Researcher: The target is glycine cleavage system H protein from Pseudomonadota: MNAPADLKYTNTHAWLEDMGDNKYRVGITDYAQDELGDIVYVEPPEVDKQYAQIEECAVVESVKSTSDIYCPLSGVVVEINPALEDSPEIINTEPYSDGWIFILKASDISEMDELIDADEYSALIEEG

The starting nanobody, numbered sequentially, is: EVQLVESGGGLVQAGESLRLSCAASGSQSRFNIFGWYRQPPGKQREGVAAINSFDKTYYAESVKGRFAISKANAKNTVYLQMNSLRPEDTAVYYCKVKLSIITYWGQGTQVTVSS

Modeller: Every structure and effect on binding here is computed, not measured.

Researcher: Nanobody Ile33 rests against target Ile54 and Tyr70, and Ile101 against target His13, Ala32, Glu35 and Leu36. Can I order I33L+I101H without worrying about losing binding?

Modeller: No, predicted binding drops sharply. No reliable pose emerges. Polar histidine may suit that partly nonpolar pocket poorly, but neither mutation is isolated.

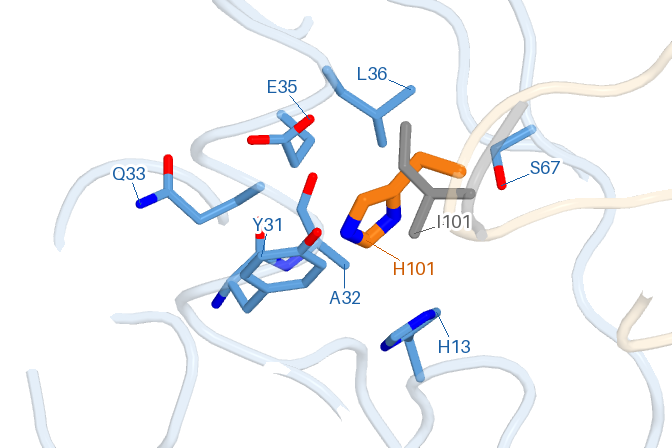
I101H overlaid on the earlier pose near target His13 and Leu36, with the old side chain gray, the new orange and target residues blue. Throughout, dashed lines are the polar contacts of just the one model drawn; the text follows the consensus of the predictions, so the two can differ.

Researcher: I101V alone shortens that pocket's CDR3 isoleucine, whose backbone hydrogen-bonds to target Ser67. Would you keep it or drop it?

Modeller: Keep it as the incumbent; predicted binding improves. Valine retains those contacts and adds target Tyr31, while nanobody Lys98 gains a hydrogen bond to target Thr12's backbone. The smaller branched side chain probably seats better.

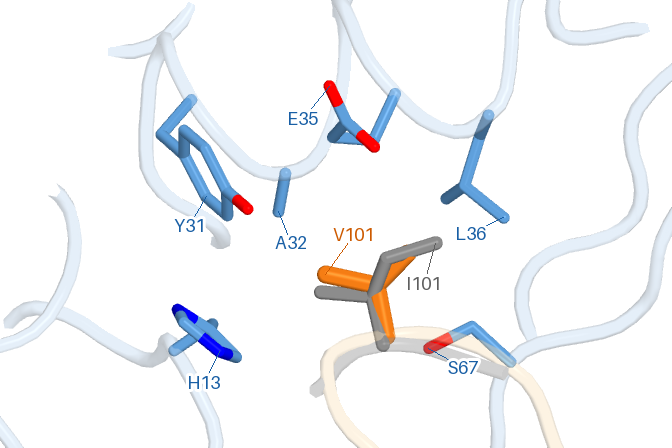
I101V among target His13, Tyr31, Ala32, Glu35 and Leu36.

Researcher: Nanobody Lys96 forms salt bridges with target Glu56 and Asp68, Val101 occupies the pocket, and Thr103 hydrogen-bonds to the target backbone at Thr66 and Asp68. How does K96R+V101P+T103L fare against the incumbent?

Modeller: It fares far worse in the prediction, with no trustworthy pose. Proline lacks a backbone NH and could disrupt hydrogen bonding, though either larger replacement might also interfere.

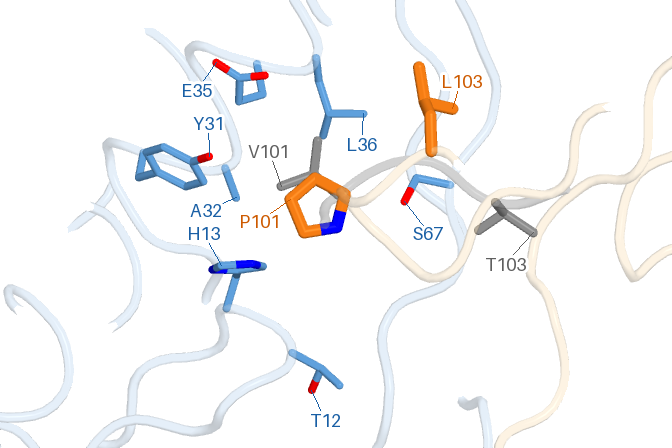
V101P+T103L with target His13, Tyr31 and Ser67.

Researcher: Nanobody Phe54 grazes target Asn11, and Leu99 has no steady contact. Can I order F54Y+L99A without losing binding?

Modeller: Yes, binding is expected to improve, making this the incumbent. Tyr54 only brushes target Asn11 and Glu114, and Ala99 makes no lasting contact, so the interface doesn't explain the gain.

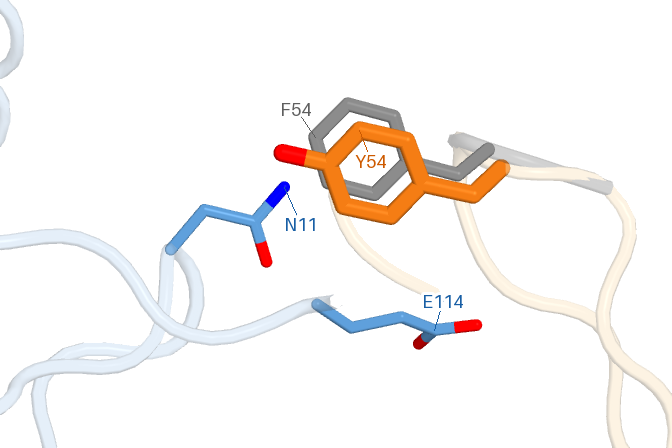
F54Y beside target Asn11 and Glu114.

Researcher: Nanobody Lys56 bonds with target Gln53 and Glu111; Lys98 hydrogen-bonds to target Thr12, Ser67 and Asp68 and leans on Tyr70. Keep or drop K56T+K98H?

Modeller: Either way; predicted binding hardly shifts, so the incumbent stays. Thr56 meets target Ile54 and hydrogen-bonds to Glu114; His98 still touches target Thr12 and hydrogen-bonds to Tyr70. These may offset the lost bonds, including nanobody Asn32's to target Asn11.

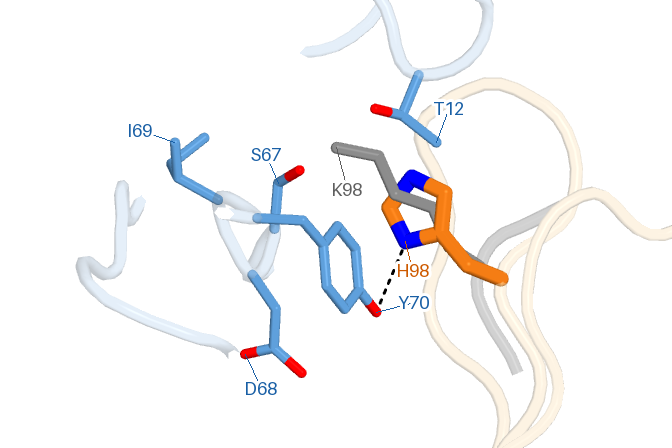
K98H near target Thr12, Ser67, Asp68 and Tyr70.

Researcher: How does R30F+K56N+T103A compare? Nanobody Arg30 skims target Glu127, Lys56 pairs with target Glu111, and Thr103 holds the target backbone.

Modeller: It is predicted to fare far worse. Phe30 grazes target Asn11, Asn56 trades its partners for target Glu114, and Ala103 loses the bonds to target Thr66 and Asp68. Loosening CDR3 from that strand is a plausible cause.

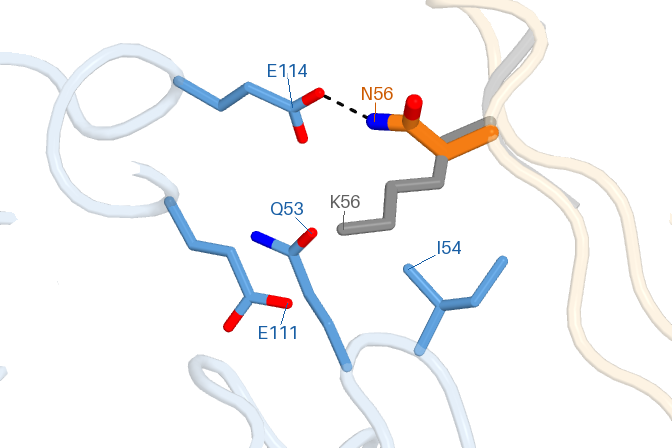
K56N with target Gln53, Glu111 and Glu114.

Researcher: Nanobody Tyr58 covers target Ala52, Ile54 and Glu55, hydrogen-bonding to the last; Ile102 touches target Ser65. Can I safely order Y58A+I102Q?

Modeller: No, modelled binding falls steeply. Ala58 reaches only target Ile54, Gln102 makes glancing contacts, and Lys98 loses its bond to target Thr12. Removing the broad aromatic ring probably contributes.

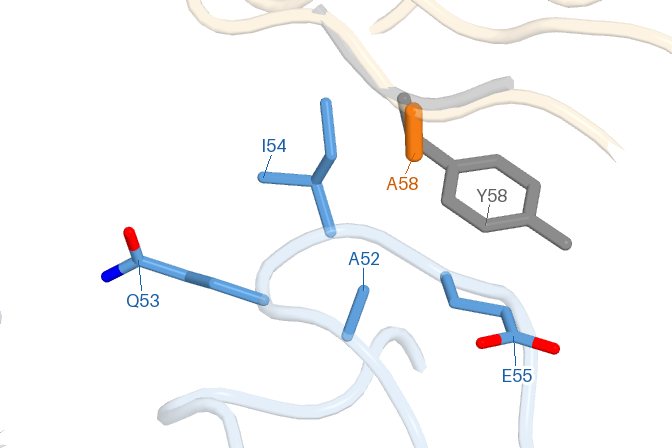
Y58A facing target Ala52, Ile54 and Glu55.

Researcher: Nanobody Arg30 brushes target Glu127, while Asn52 touches target Ile54 and hydrogen-bonds to Glu114. Would you keep R30Y+N52E?

Modeller: Drop it; predicted binding suffers. Tyr30 skims target Asn11, Glu52 loses the hydrogen bond, and Lys56's salt bridge to target Glu111 disappears. The target's glutamates may repel the added negative charge.

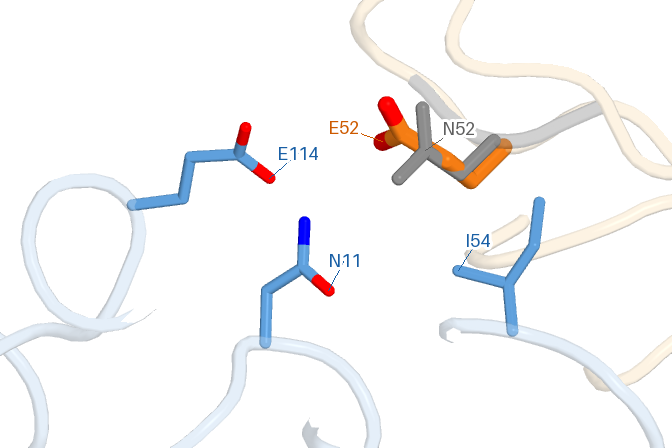
N52E near target Asn11, Ile54 and Glu114.

Researcher: How does K56V+T103S fare, replacing the lysine bonded to target Gln53 and Glu111 and the threonine lying against target Asp68?

Modeller: About equally, by prediction, so it isn't carried forward. Val56 rests on target Ile54 and Glu114, and Ser103 keeps the backbone bonds while adding a hydrogen bond to target Asp68. Losing Lys56's bonds, and Lys98's to target Thr12, may cancel the gains.

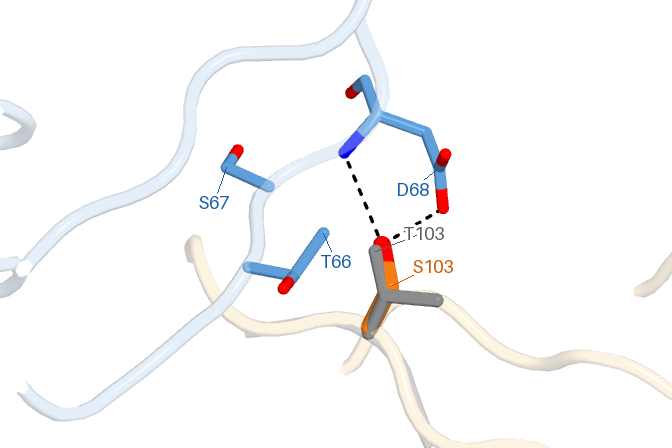
T103S alongside target Thr66, Ser67 and Asp68.

Researcher: Nanobody Asn32 hydrogen-bonds to target Asn11's backbone, Tyr58 to target Glu55, and Thr103 to the target strand. Can I order N32G+Y58N+T103S without concern?

Modeller: No, binding is expected to drop. Gly32 loses its bond and Asn58 retains only target Ile54, although Ser103 and Ser100 gain bonds to target Asp68 and His13, respectively. The missing tyrosine is again a suspect.

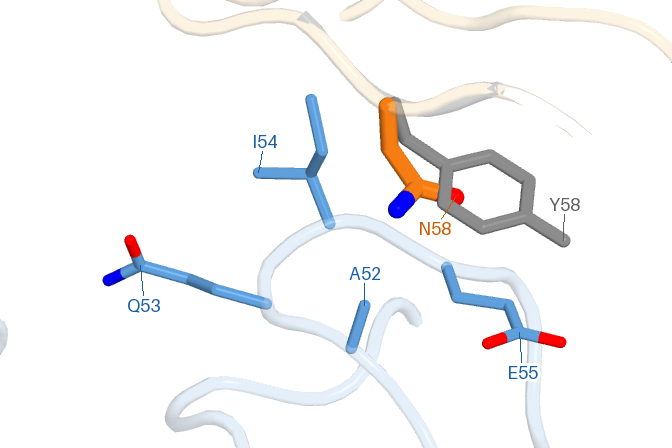
Y58N opposite target Ala52, Ile54 and Glu55.

Researcher: Nanobody Ile33 sits against target Ile54 and Tyr70, and Ile51 just reaches target Ile54. Keep or drop I33L+I51V?

Modeller: Either way; computed binding is about level, and the incumbent remains. Both conservative replacements preserve their contacts, though nanobody Lys56 and Lys98 shed some. This suggests histidine was the problem in I33L+I101H.

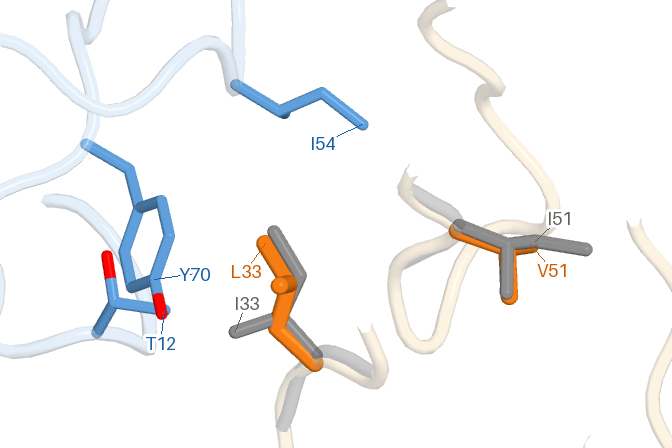
I33L+I51V with target Thr12, Ile54 and Tyr70.

Researcher: Nanobody Ser100 lightly touches target His13 and Tyr31, and Thr103 lies along target Thr66 and Asp68. How does S100G+T103S compare?

Modeller: It fares better in the prediction and becomes the incumbent. Ser103 again adds its bond to target Asp68, while Gly100 only grazes target His13. Earlier variants with T103S didn't improve, so glycine may help by easing the loop's turn.

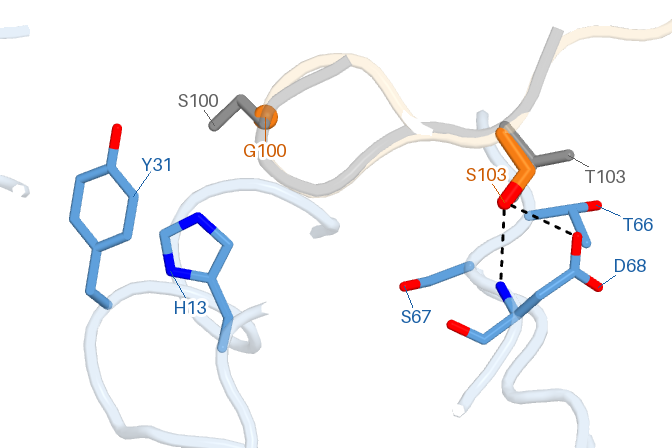
S100G+T103S near target His13, Thr66 and Asp68.

Researcher: G100L+S103T enlarges that glycine beside target His13 and reverts the serine bonded to target Asp68. Can I order it without sacrificing binding?

Modeller: No, predicted binding drops heavily. Thr103 gives up the extra bond, and Leu100 merely skims target His13, Tyr31 and Gly128. Threonine was tolerated before, so leucine may strain the loop while burying little.

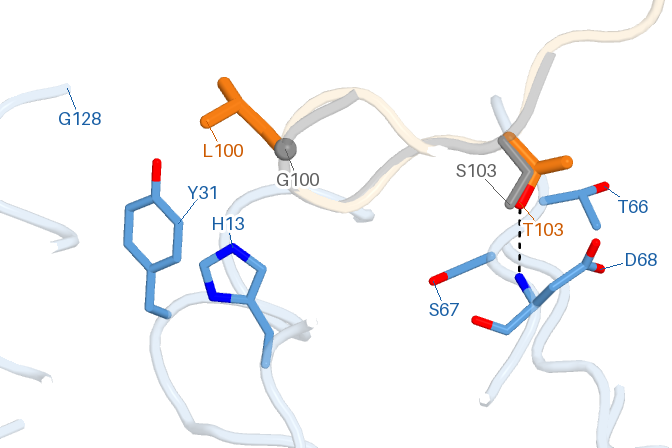
G100L+S103T with target His13, Tyr31, Asp68 and Gly128.

Researcher: Nanobody Asn52 bonds to target Glu114, Thr57 brushes target Ile54, and Lys96 bridges target Glu56 and Asp68. Would you keep N52H+T57I+K96R?

Modeller: Drop it; modelled binding suffers badly, with no dependable pose. Both variants containing K96R end this way, hinting that arginine's bulkier head fits poorly despite its matching charge, but it never appears alone.

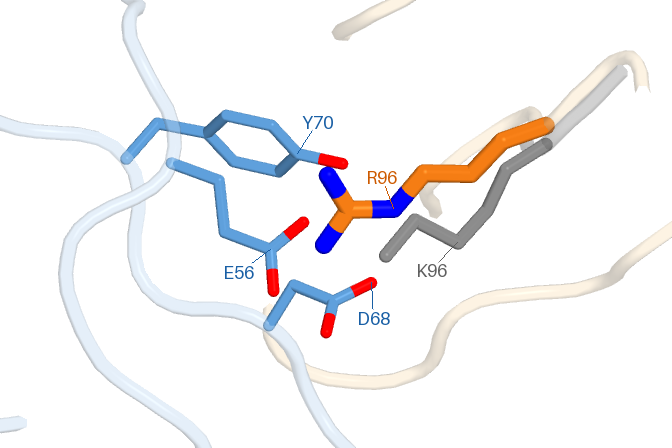
K96R overlaid on the earlier pose beside target Glu56, Asp68 and Tyr70.

Researcher: Nanobody Phe31 has no stable contact, Asn32 bonds to target Asn11, and Lys56 engages target Gln53, Glu111 and Glu114. How does F31I+N32G+K56V fare?

Modeller: Better, by prediction; it becomes the incumbent. Val56 lies on target Ile54 and Glu114, Ala50 gains target Ile54, and Tyr54 settles against target Asn11. Nanobody Ile31 stays unengaged, while Gly32 and Asn52 lose their hydrogen bonds. Nonpolar packing may outweigh those losses, although K56V+T103S was neutral, so the CDR1 mutations may matter too.

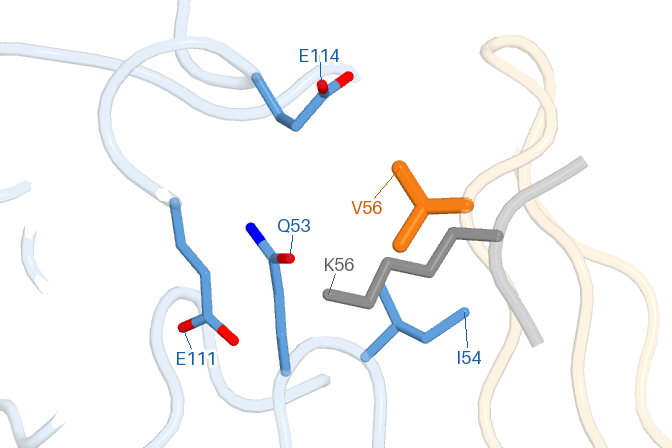
K56V among target Gln53, Ile54, Glu111 and Glu114.

Researcher: Nanobody Ile33 touches target Thr12, Ile54 and Tyr70; Tyr58 bonds to target Glu55, and Lys98 to target Thr12, Ser67 and Asp68. Can I order I33V+Y58H+K98S without losing binding?

Modeller: No, a large drop is predicted. Val33 and Ser98 retain only target Tyr70, and His58 keeps its packing but loses the hydrogen bond. Neighbouring CDR3 contacts also fade. The shorter side chains probably cannot reach their former partners.

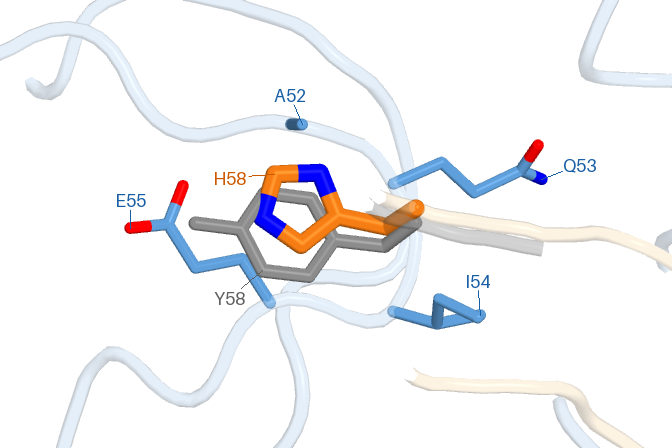
Y58H against target Ala52, Ile54 and Glu55.

Researcher: Which design is best overall?

Modeller: The one carrying F31I+N32G+F54Y+K56V+L99A+S100G+I101V+T103S, predicted to bind far better than the start, with a confidently modelled interface: EVQLVESGGGLVQAGESLRLSCAASGSQSRIGIFGWYRQPPGKQREGVAAINSYDVTYYAESVKGRFAISKANAKNTVYLQMNSLRPEDTAVYYCKVKAGVISYWGQGTQVTVSS

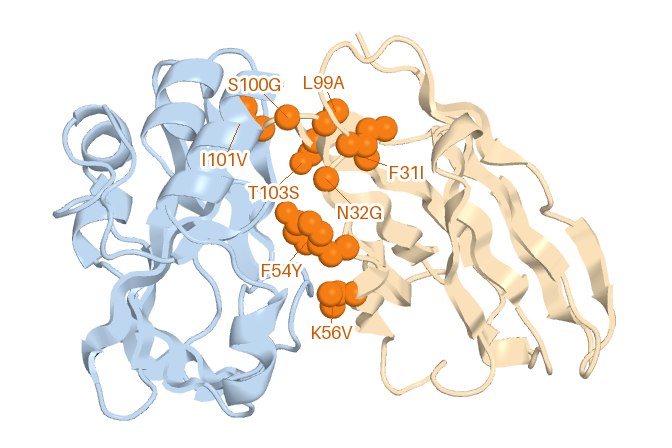
The final complex, with the target pale blue, the nanobody pale orange and side chains differing from the start as orange spheres.

Researcher: What does this target want from a binder?

Modeller: In CDR3, the predictions favor lysine at 96 for target Glu56 and Asp68, and a long hydrogen-bond donor, lysine again, at 98. They favor compact valine at 101 for the pocket around target Tyr31, and glycine at 100 together with serine at 103, which bonds along the target strand.

Around target Ile54, they favor nonpolar packing from nanobody Ile33, Ala50 and Val56, with Tyr58 supplying both a ring and a hydrogen bond. Nanobody Tyr37 and Ser53 add bonds to target Glu56 and Asn11, though neither is varied.

They disfavor replacing nanobody Tyr58, an acid at 52, arginine at 96, serine at 98, leucine at 100, histidine or proline at 101, and losing the hydroxyl at 103. All these warnings come from combined mutations, so each remains an inference.